# Reading a nanobody interface on a Tudor domain

The surface this nanobody covers is a set of strands and adjoining loops on a hypervirulence associated Tudor domain-containing protein from Polyporaceae. Acidic and basic side chains surround a small patch of alanines.

Target: MADKLHEGQDVSWRWGAGNAEGKIAEIIEEGKAEVTSKKGNTVTRNGRGKDDPAVIIARKGNDVVKLAHELNEVKDAE

Starting nanobody: QVQLVESGGGLVQAEGSLRLSCLVSGDIFDVLYMGWYRQAPGKQREFVARINSAGIPFYADSVRGRFTISKDNSKKTLYLQMGSLQPEDTAVYYCRLLSSGVYWGQGTQVTVSS

This is the structural model for those sequences.
Amino acid sequence: MADKLHEGQDVSWRWGAGNAEGKIAEIIEEGKAEVTSKKGNTVTRNGRGKDDPAVIIARKGNDVVKLAHELNEVKDAE
Amino acid sequence: QVQLVESGGGLVQAEGSLRLSCLVSGDIFDVLYMGWYRQAPGKQREFVARINSAGIPFYADSVRGRFTISKDNSKKTLYLQMGSLQPEDTAVYYCRLLSSGVYWGQGTQVTVSS
Repeated sequence: MADKLHEGQDVSWRWGAGNAEGKIAEIIEEGKAEVTSKKGNTVTRNGRGKDDPAVIIARKGNDVVKLAHELNEVKDAE
Repeated sequence: QVQLVESGGGLVQAEGSLRLSCLVSGDIFDVLYMGWYRQAPGKQREFVARINSAGIPFYADSVRGRFTISKDNSKKTLYLQMGSLQPEDTAVYYCRLLSSGVYWGQGTQVTVSS
């Protein structure tokens, strides 16, 4: 999963009773990934290497930070 | 057909200032993220600053306090005000936009002489 992630990719993750979606903005293998909400709250995650980077996900609402293992690819319908 | 065109680069003496502009053209919907990156010769491209859809800026530690990112939605333009420039800031500066896809400009050269 982590080695196939790319910027601009659609991903999903568990949120409440369902899933949320967004686009990958940055992939940070080592070091701190940080986002700030509209309310001014900061969320930080540290990347855990190439196998589980920290991923900044952009949304029209708040941005989100997740580790790569928490993400699913958004599958194409055919 | 989204295009990003950077301008405002050039040669400047140390401690000087420059203002970079990034004009966005084409059919752009739902801009999620805009930012500036730079690449010095022989180095990997590095993050400089970003501004998200809510207008919240974030800066790399190396430029915090010296650079200011802003945008003007009516002019479709992203700005980077660079102050207290040092030779280490010498690089090609790129504008980046995330919306339906990832878009990059062609870059503008900034050279800071000692």

Numbering is sequential along each chain, rather than following an antibody scheme. All structures and binding changes here are computed, not measured.

The target's A25 and A58 form the small patch, with E7, K23, E26, E34, K38 and the loop from R59 to D63 around it. The binder's three binding loops, CDR1, CDR2 and CDR3, all reach this surface, as does its framework residue Y37. Every mutation is in the binder, and each variant is compared with the working design, the best so far, which changes only when a variant improves on it.

## 1. Y33N/I56V/R96Y

Q: Is Y33N/I56V/R96Y predicted to be favourable or unfavourable for binding?

A: Unfavourable, in the model. Originally, Y33 in CDR1 rests on target A25 and hydrogen-bonds to E26, while I56 in CDR2 lies against target T36 and K38. R96 in CDR3 forms a salt bridge with target E7 and a hydrogen bond to the A25 backbone. The variant has no reliable placement, and the three mutations cannot be separated here.

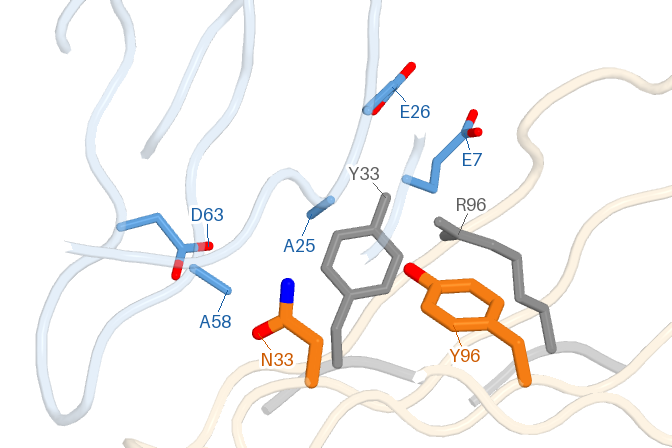
Y33N and R96Y near target E7, A25, E26, A58 and D63, with old side chains gray, new ones orange and target residues blue. Each close-up shows one of several predicted models, with close polar atoms joined by dashes; the discussion ignores those that don't recur across predictions.

## 2. L32M/S99G

Q: What does L32M/S99G do to the binder's predicted affinity?

A: Nothing meaningful; computed affinity holds steady. In CDR1, methionine covers the same target residues as leucine: K23, A58 and R59. Position 99 in CDR3 only grazes target K23 either way. One flexible hydrophobic side chain seems able to replace another at 32.

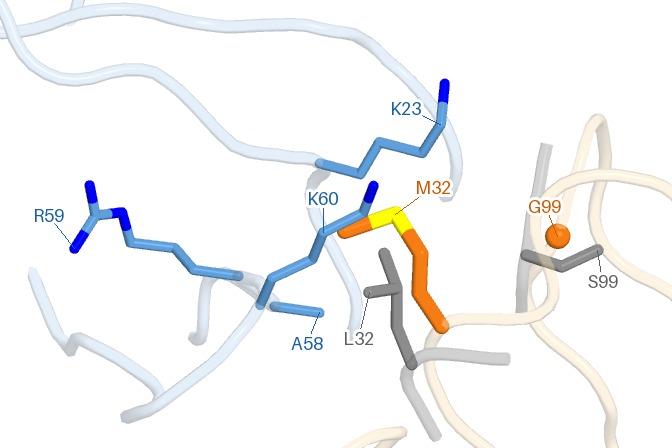
L32M and S99G beside target K23, A58, R59 and K60.

## 3. A54G/S100D

Q: Would you expect A54G/S100D to destabilise the complex?

A: No, predicted stability stays about the same. Glycine gives up the contact that A54 in CDR2 makes with target K38. In CDR3, aspartate could in principle pair with target K23, but only brushes it, as serine does. Neither original side chain appears to contribute much.

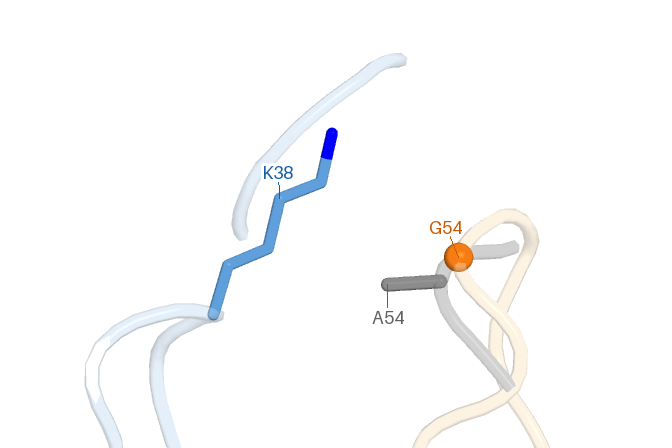
A54G beside target K38.

## 4. D30F/S100T/V102D

Q: Is D30F/S100T/V102D predicted to bind more strongly?

A: No, it appears comparable. F30 in CDR1 still lies against target K60 but lacks aspartate's salt bridge. In CDR3, position 102 shifts from target E7 to G8, and binder R96 loses its salt bridge to E7. Meanwhile, backbone hydrogen bonds appear between binder T100 and target K23, and between binder S53 and target R59. Either the gains offset the losses or these salt bridges matter little.

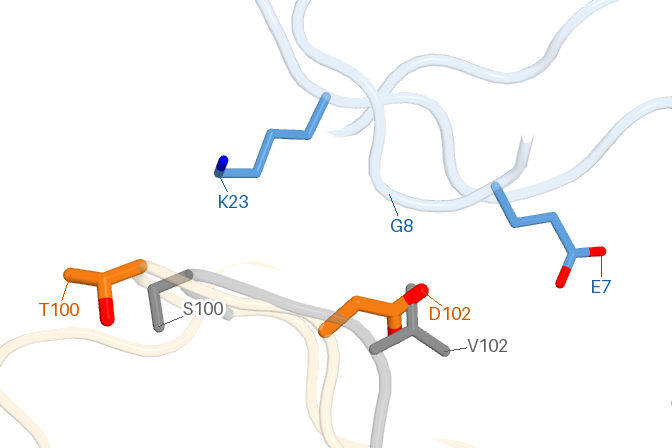
V102D and S100T near target E7, G8 and K23.

## 5. L32P/Y33F

Q: Does the model find L32P/Y33F favourable or unfavourable for binding?

A: Neither; it looks neutral. Proline lets go of target K23, A58 and R59. Phenylalanine, lacking tyrosine's hydroxyl, loses the hydrogen bond to target E26, but keeps A25 and adds A58 and D63. Broader packing at 33 may compensate for what is lost.

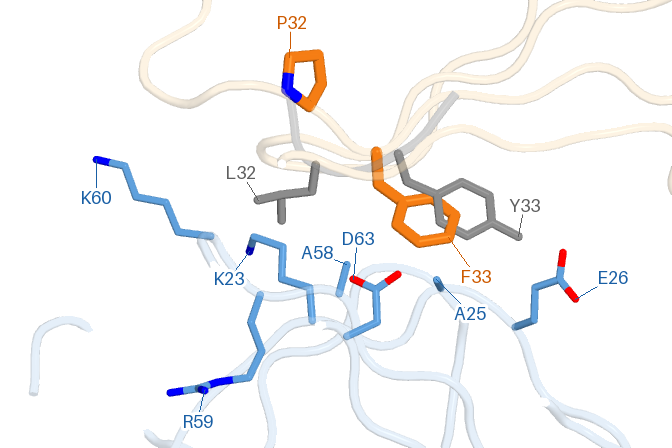
Y33F and L32P among target K23, A25, E26, A58, R59 and D63.

## 6. R50K/F58H

Q: How does R50K/F58H change the modelled affinity?

A: Not meaningfully; predicted affinity is level. In CDR2, R50 hydrogen-bonds to the backbone of target E34, whereas K50 forms a salt bridge with E26. H58 trades packing on target E34 for a hydrogen bond to T36. Binder Y37 loses its bond to target E26, and binder S53 gains one to the target's R59 backbone. The exchanges seem to balance.

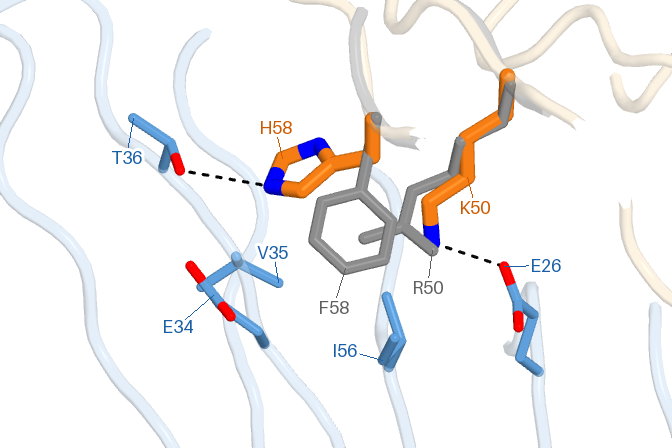
R50K and F58H near target E26, E34, V35 and T36.

## 7. S53G/R96G/L98G

Q: Would you expect S53G/R96G/L98G to destabilise the complex?

A: Yes, the complex is predicted to be less stable. S53 in CDR2 only skims the target's R59–G61 loop, but R96 and L98 in CDR3 both engage target A25, and R96 also pairs with E7. Glycines remove those side chains and loosen the backbone, either of which may explain why the model finds no convincing arrangement.

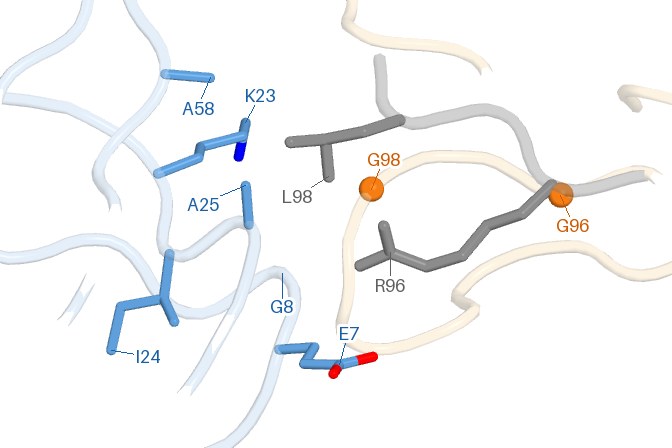
L98G and R96G, overlaid on the working design's pose, near target E7, K23, I24 and A25.

## 8. Y33L

Q: Is the Y33L variant predicted to bind more strongly?

A: Yes, far more strongly in the model, and it becomes the working design. Leucine gives up tyrosine's contacts with target A25 and E26 and settles on A58. The contacts alone do not explain so large a gain. One inference is that a smaller, nonaromatic side chain sits more comfortably on the alanine patch, which would fit the lack of improvement from the variant carrying phenylalanine.

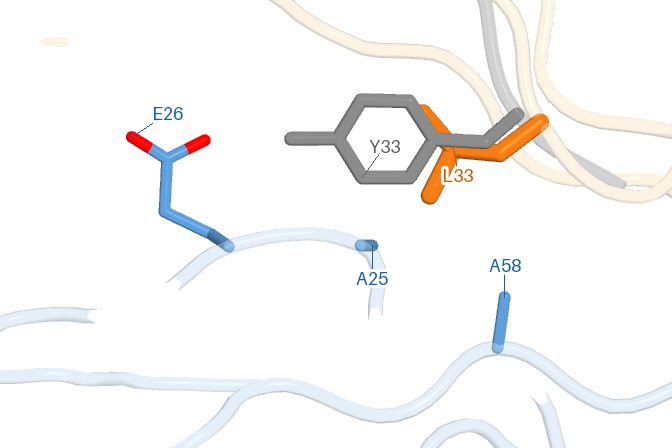
Y33L beside target A25, E26 and A58.

## 9. L32I/L33P/R96Y

Q: Is L32I/L33P/R96Y expected to help or hurt binding?

A: It is predicted to be strongly unfavourable. The mutations replace both CDR1 leucines that meet target A58, along with the arginine that holds target E7 and A25. No dependable pose emerges. Proline may distort CDR1, but R96Y, also present in variant 1, is just as plausible a cause.

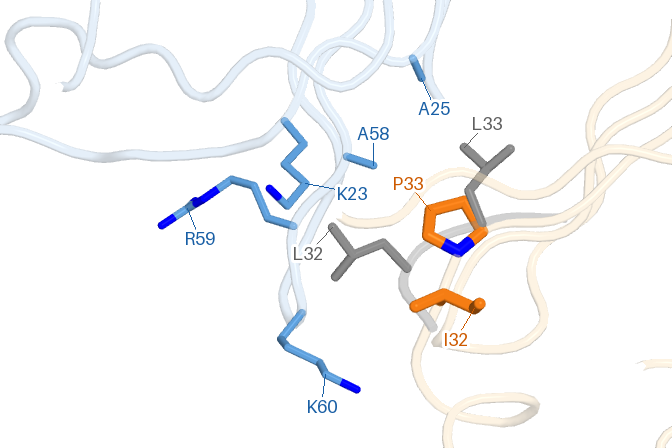
L32I and L33P, overlaid on the working design's pose, near target K23, A25, A58 and R59.

## 10. L32P/N52S

Q: What does L32P/N52S do to predicted affinity?

A: It lowers it sharply, in the model. L32 normally covers target K23, A58 and R59, while N52 in CDR2 packs against and hydrogen-bonds to target D63. The new contacts cannot be read with confidence. L32P is tolerated in variant 5, so the shorter serine may fail to reach D63, or proline may be acceptable only beside F33.

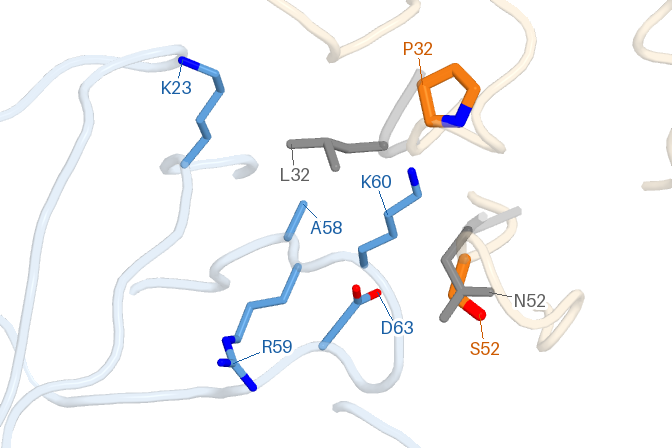
L32P and N52S near target K23, A58, R59 and D63.

## 11. R96Y

Q: Would you expect R96Y alone to destabilise the complex?

A: Yes, the predicted destabilisation is large, and the binder has no trustworthy placement. Tyrosine lacks the charge to pair with target E7, and its rigid ring probably cannot copy arginine's reach to the A25 backbone. Since variant 4 tolerates losing the salt bridge, the backbone bond or arginine's shape may matter more. This mutation could account for the results of variants 1 and 9.

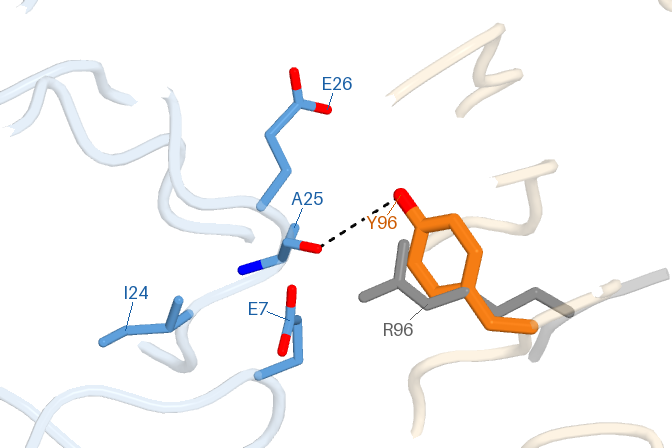
R96Y near target E7, I24, A25 and E26.

## 12. L33M/A54L

Q: Is L33M/A54L predicted to bind more strongly?

A: Yes, predicted binding improves, and both mutations join the working design. Methionine spans target A25 and A58, where leucine meets only A58. L54 rests on target G61 and N62, where alanine touches K38, and binder S53 gains hydrogen bonds to the backbone of target R59 and G61. Fuller coverage of the patch and a closer grip on the loop may both contribute.

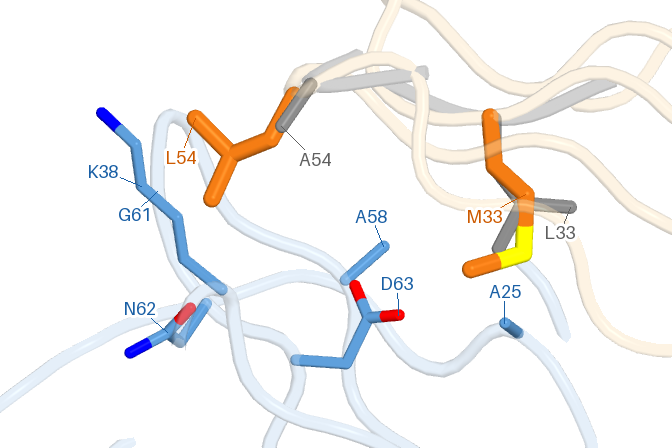
L33M and A54L among target A25, K38, A58, G61 and N62.

## 13. I56V/S99A/V102L

Q: Is I56V/S99A/V102L favourable or unfavourable for modelled binding?

A: Favourable, by prediction, and all three mutations enter the working design. Their own contacts hardly change: binder position 56 stays on target K38, 99 still grazes K23, and 102 stays on E7. The new feature is a backbone hydrogen bond between binder L54 and target K38. A smaller residue at 56 might let CDR2 settle closer, but no mutation can be credited individually.

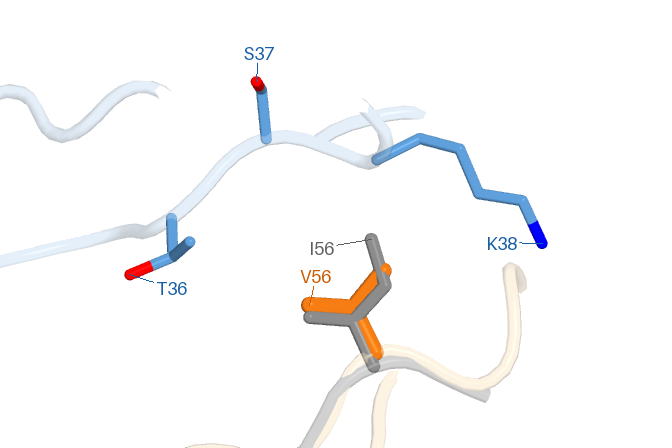
I56V beside target T36, S37 and K38.

## 14. D30N/R50N/A99F

Q: What happens to computed affinity with D30N/R50N/A99F?

A: Predicted affinity falls steeply. N30 loses the salt bridge and most of its contact with target K60. N50 only brushes target E26, giving up arginine's bond to the E34 backbone and its packing on target I56. F99 remains marginal to target K23. Variant 4 copes without a charge at 30, which makes the shortened residue 50 the likelier cause.

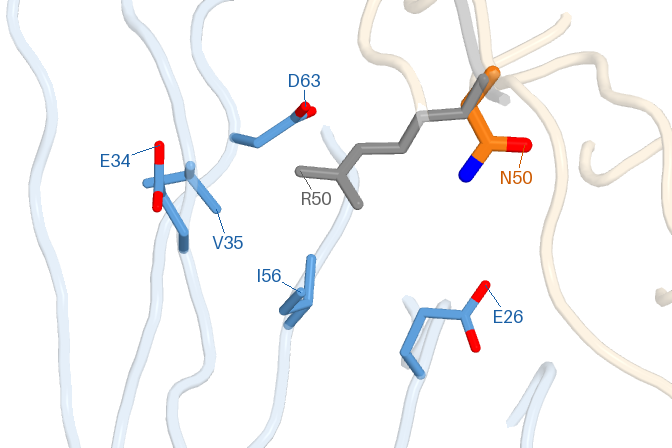
R50N near target E26, E34, V35, I56 and D63.

## 15. N52D/S53L

Q: Would you expect N52D/S53L to destabilise the complex?

A: Yes, the modelled complex is much less stable. Aspartate puts a negative charge beside target D63, where asparagine makes a hydrogen bond. L53 lies against target K60 but has no hydroxyl to keep serine's bonds to the R59 and G61 backbone. Binder D30 also loses its packing on target K60. Repulsion and lost hydrogen bonds probably combine to loosen the hold on this loop.

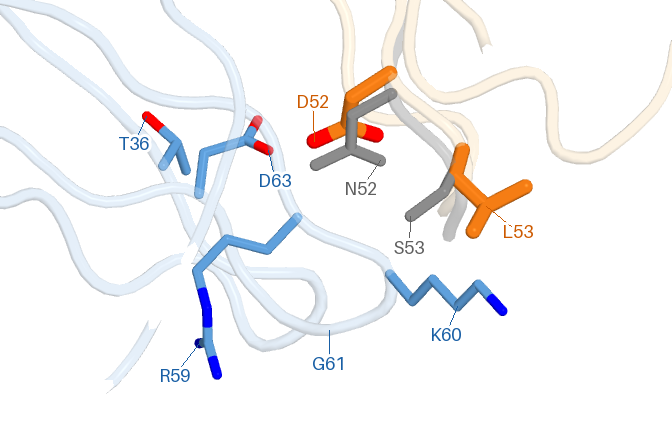
N52D and S53L beside target R59, K60, G61 and D63.

## 16. D30N/R50T/L98F

Q: Is D30N/R50T/L98F predicted to bind more strongly?

A: No, predicted binding is far weaker. The replaced residues pair with target K60 (D30), reach target E34 and I56 (R50), and cover target K23 and A25 (L98). The resulting pose is too uncertain to interpret. A short residue at 50 again accompanies a large loss, though D30N also recurs and a ring at 98 might crowd the patch.

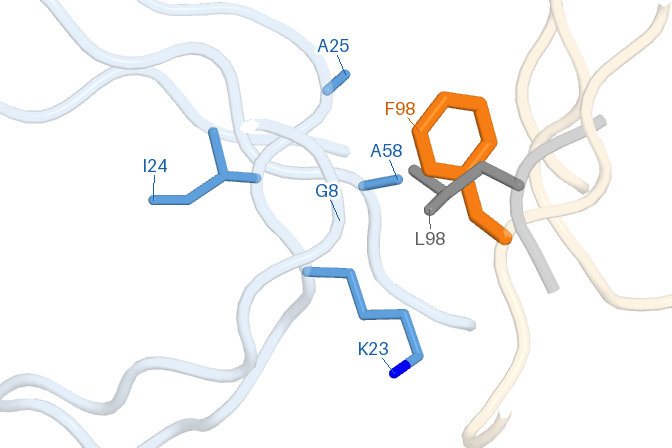
L98F near target G8, K23, I24, A25 and A58.

## 17. V56S/F58I/L102Y

Q: Does the model rate V56S/F58I/L102Y as favourable or unfavourable?

A: Unfavourable for predicted binding. Binder position 56 moves from target K38 to T36, and I58 extends from target E34 to V35 and T36. Y102 reaches beyond target E7 to G8 and A25, hydrogen-bonding to the A25 backbone while binder R96 loses that bond. The bond between binder L54 and target K38 also disappears.

Binder R50 gains a salt bridge with target E26, and binder D61 gains one with target K32, though close to the like-charged E34. The new contacts apparently fail to make up for those they displace.

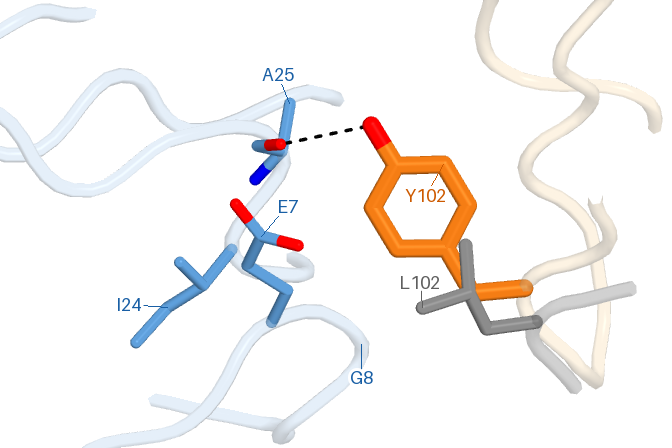
L102Y beside target E7, G8, I24 and A25.

## 18. L102F

Q: What does L102F do to the binder's predicted affinity?

A: It lowers it, in the model. Phenylalanine keeps leucine's contact with target E7 and adds G8, so lost contacts do not explain the drop. Together with variant 17, this suggests that an aromatic ring fits this end of CDR3 less well.

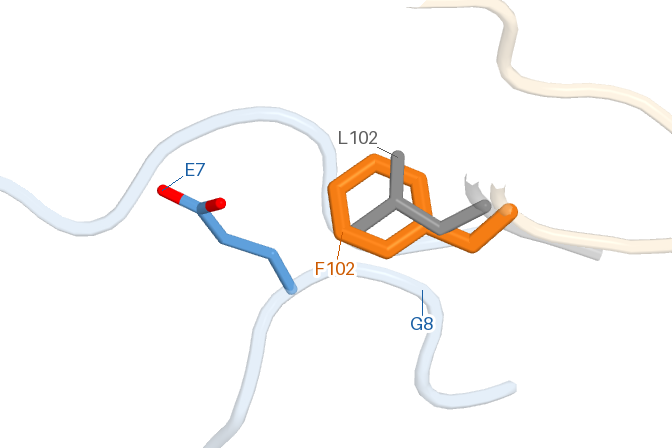
L102F beside target E7 and G8.

## 19. V31T/R50L/L102I

Q: Would you expect V31T/R50L/L102I to destabilise the complex?

A: Yes, it is predicted to be far less stable, with no reliable pose. V31 in CDR1 has no lasting target contact, and isoleucine is a modest change from the leucine on target E7. Leucine at 50, however, cannot donate arginine's hydrogen bond to the backbone of target E34. That is the likeliest cause, although position 50 is never changed alone.

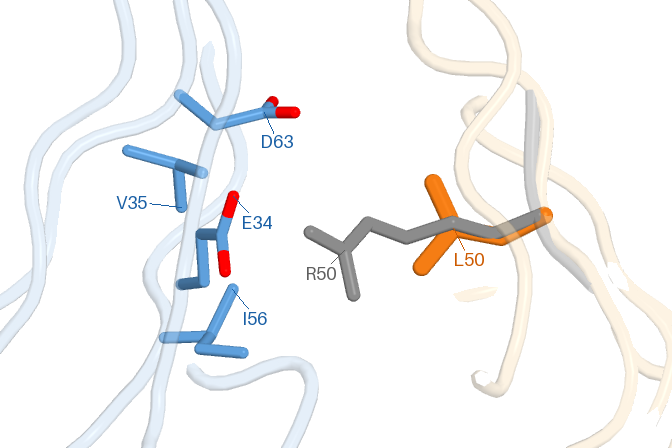
R50L, overlaid on the working design's pose, near target E34, V35, I56 and D63.

## What the target asks of a binder

The best design overall is variant 13, carrying Y33M/A54L/I56V/S99A/V102L relative to the start. Its interface is confidently modelled, and its predicted binding is far stronger than the starting nanobody's.

Final nanobody: QVQLVESGGGLVQAEGSLRLSCLVSGDIFDVLMMGWYRQAPGKQREFVARINSLGVPFYADSVRGRFTISKDNSKKTLYLQMGSLQPEDTAVYYCRLLASGLYWGQGTQVTVSS

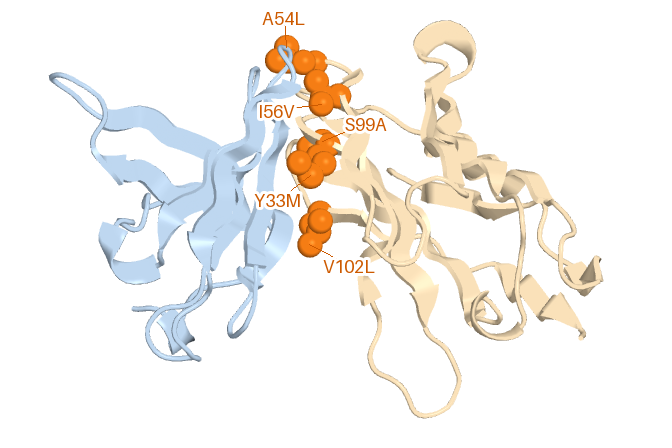
The final complex, with the target pale blue, the binder pale orange and side chains that differ from the start as orange spheres.

The predictions favour a nonaromatic hydrophobic side chain, leucine or methionine, at binder position 33 over the target's alanine patch, with L32 and L98 packing alongside. They favour keeping binder R96, which reaches target E7 and the A25 backbone. Position 50 appears to need a long, positive side chain near target E26 and E34: lysine is tolerated, while every variant with a shorter, uncharged residue fares far worse.

In CDR2, they favour neutral hydrogen-bonding residues facing the target's R59–D63 loop, namely binder N52 and S53. Binder L54 and V56 complete the fit against that loop and target K38, though both arrive with other mutations. Leucine suits binder position 102 beside target E7, while 99 and 100 seem peripheral.

The predictions argue against tyrosine at 96, aromatic rings at 102 and, less directly, a negative charge next to target D63 or glycines in place of the CDR3 contacts. On this surface, they appear to reward close fit and hydrogen bonds to the target's backbone more consistently than extra bulk or additional salt bridges.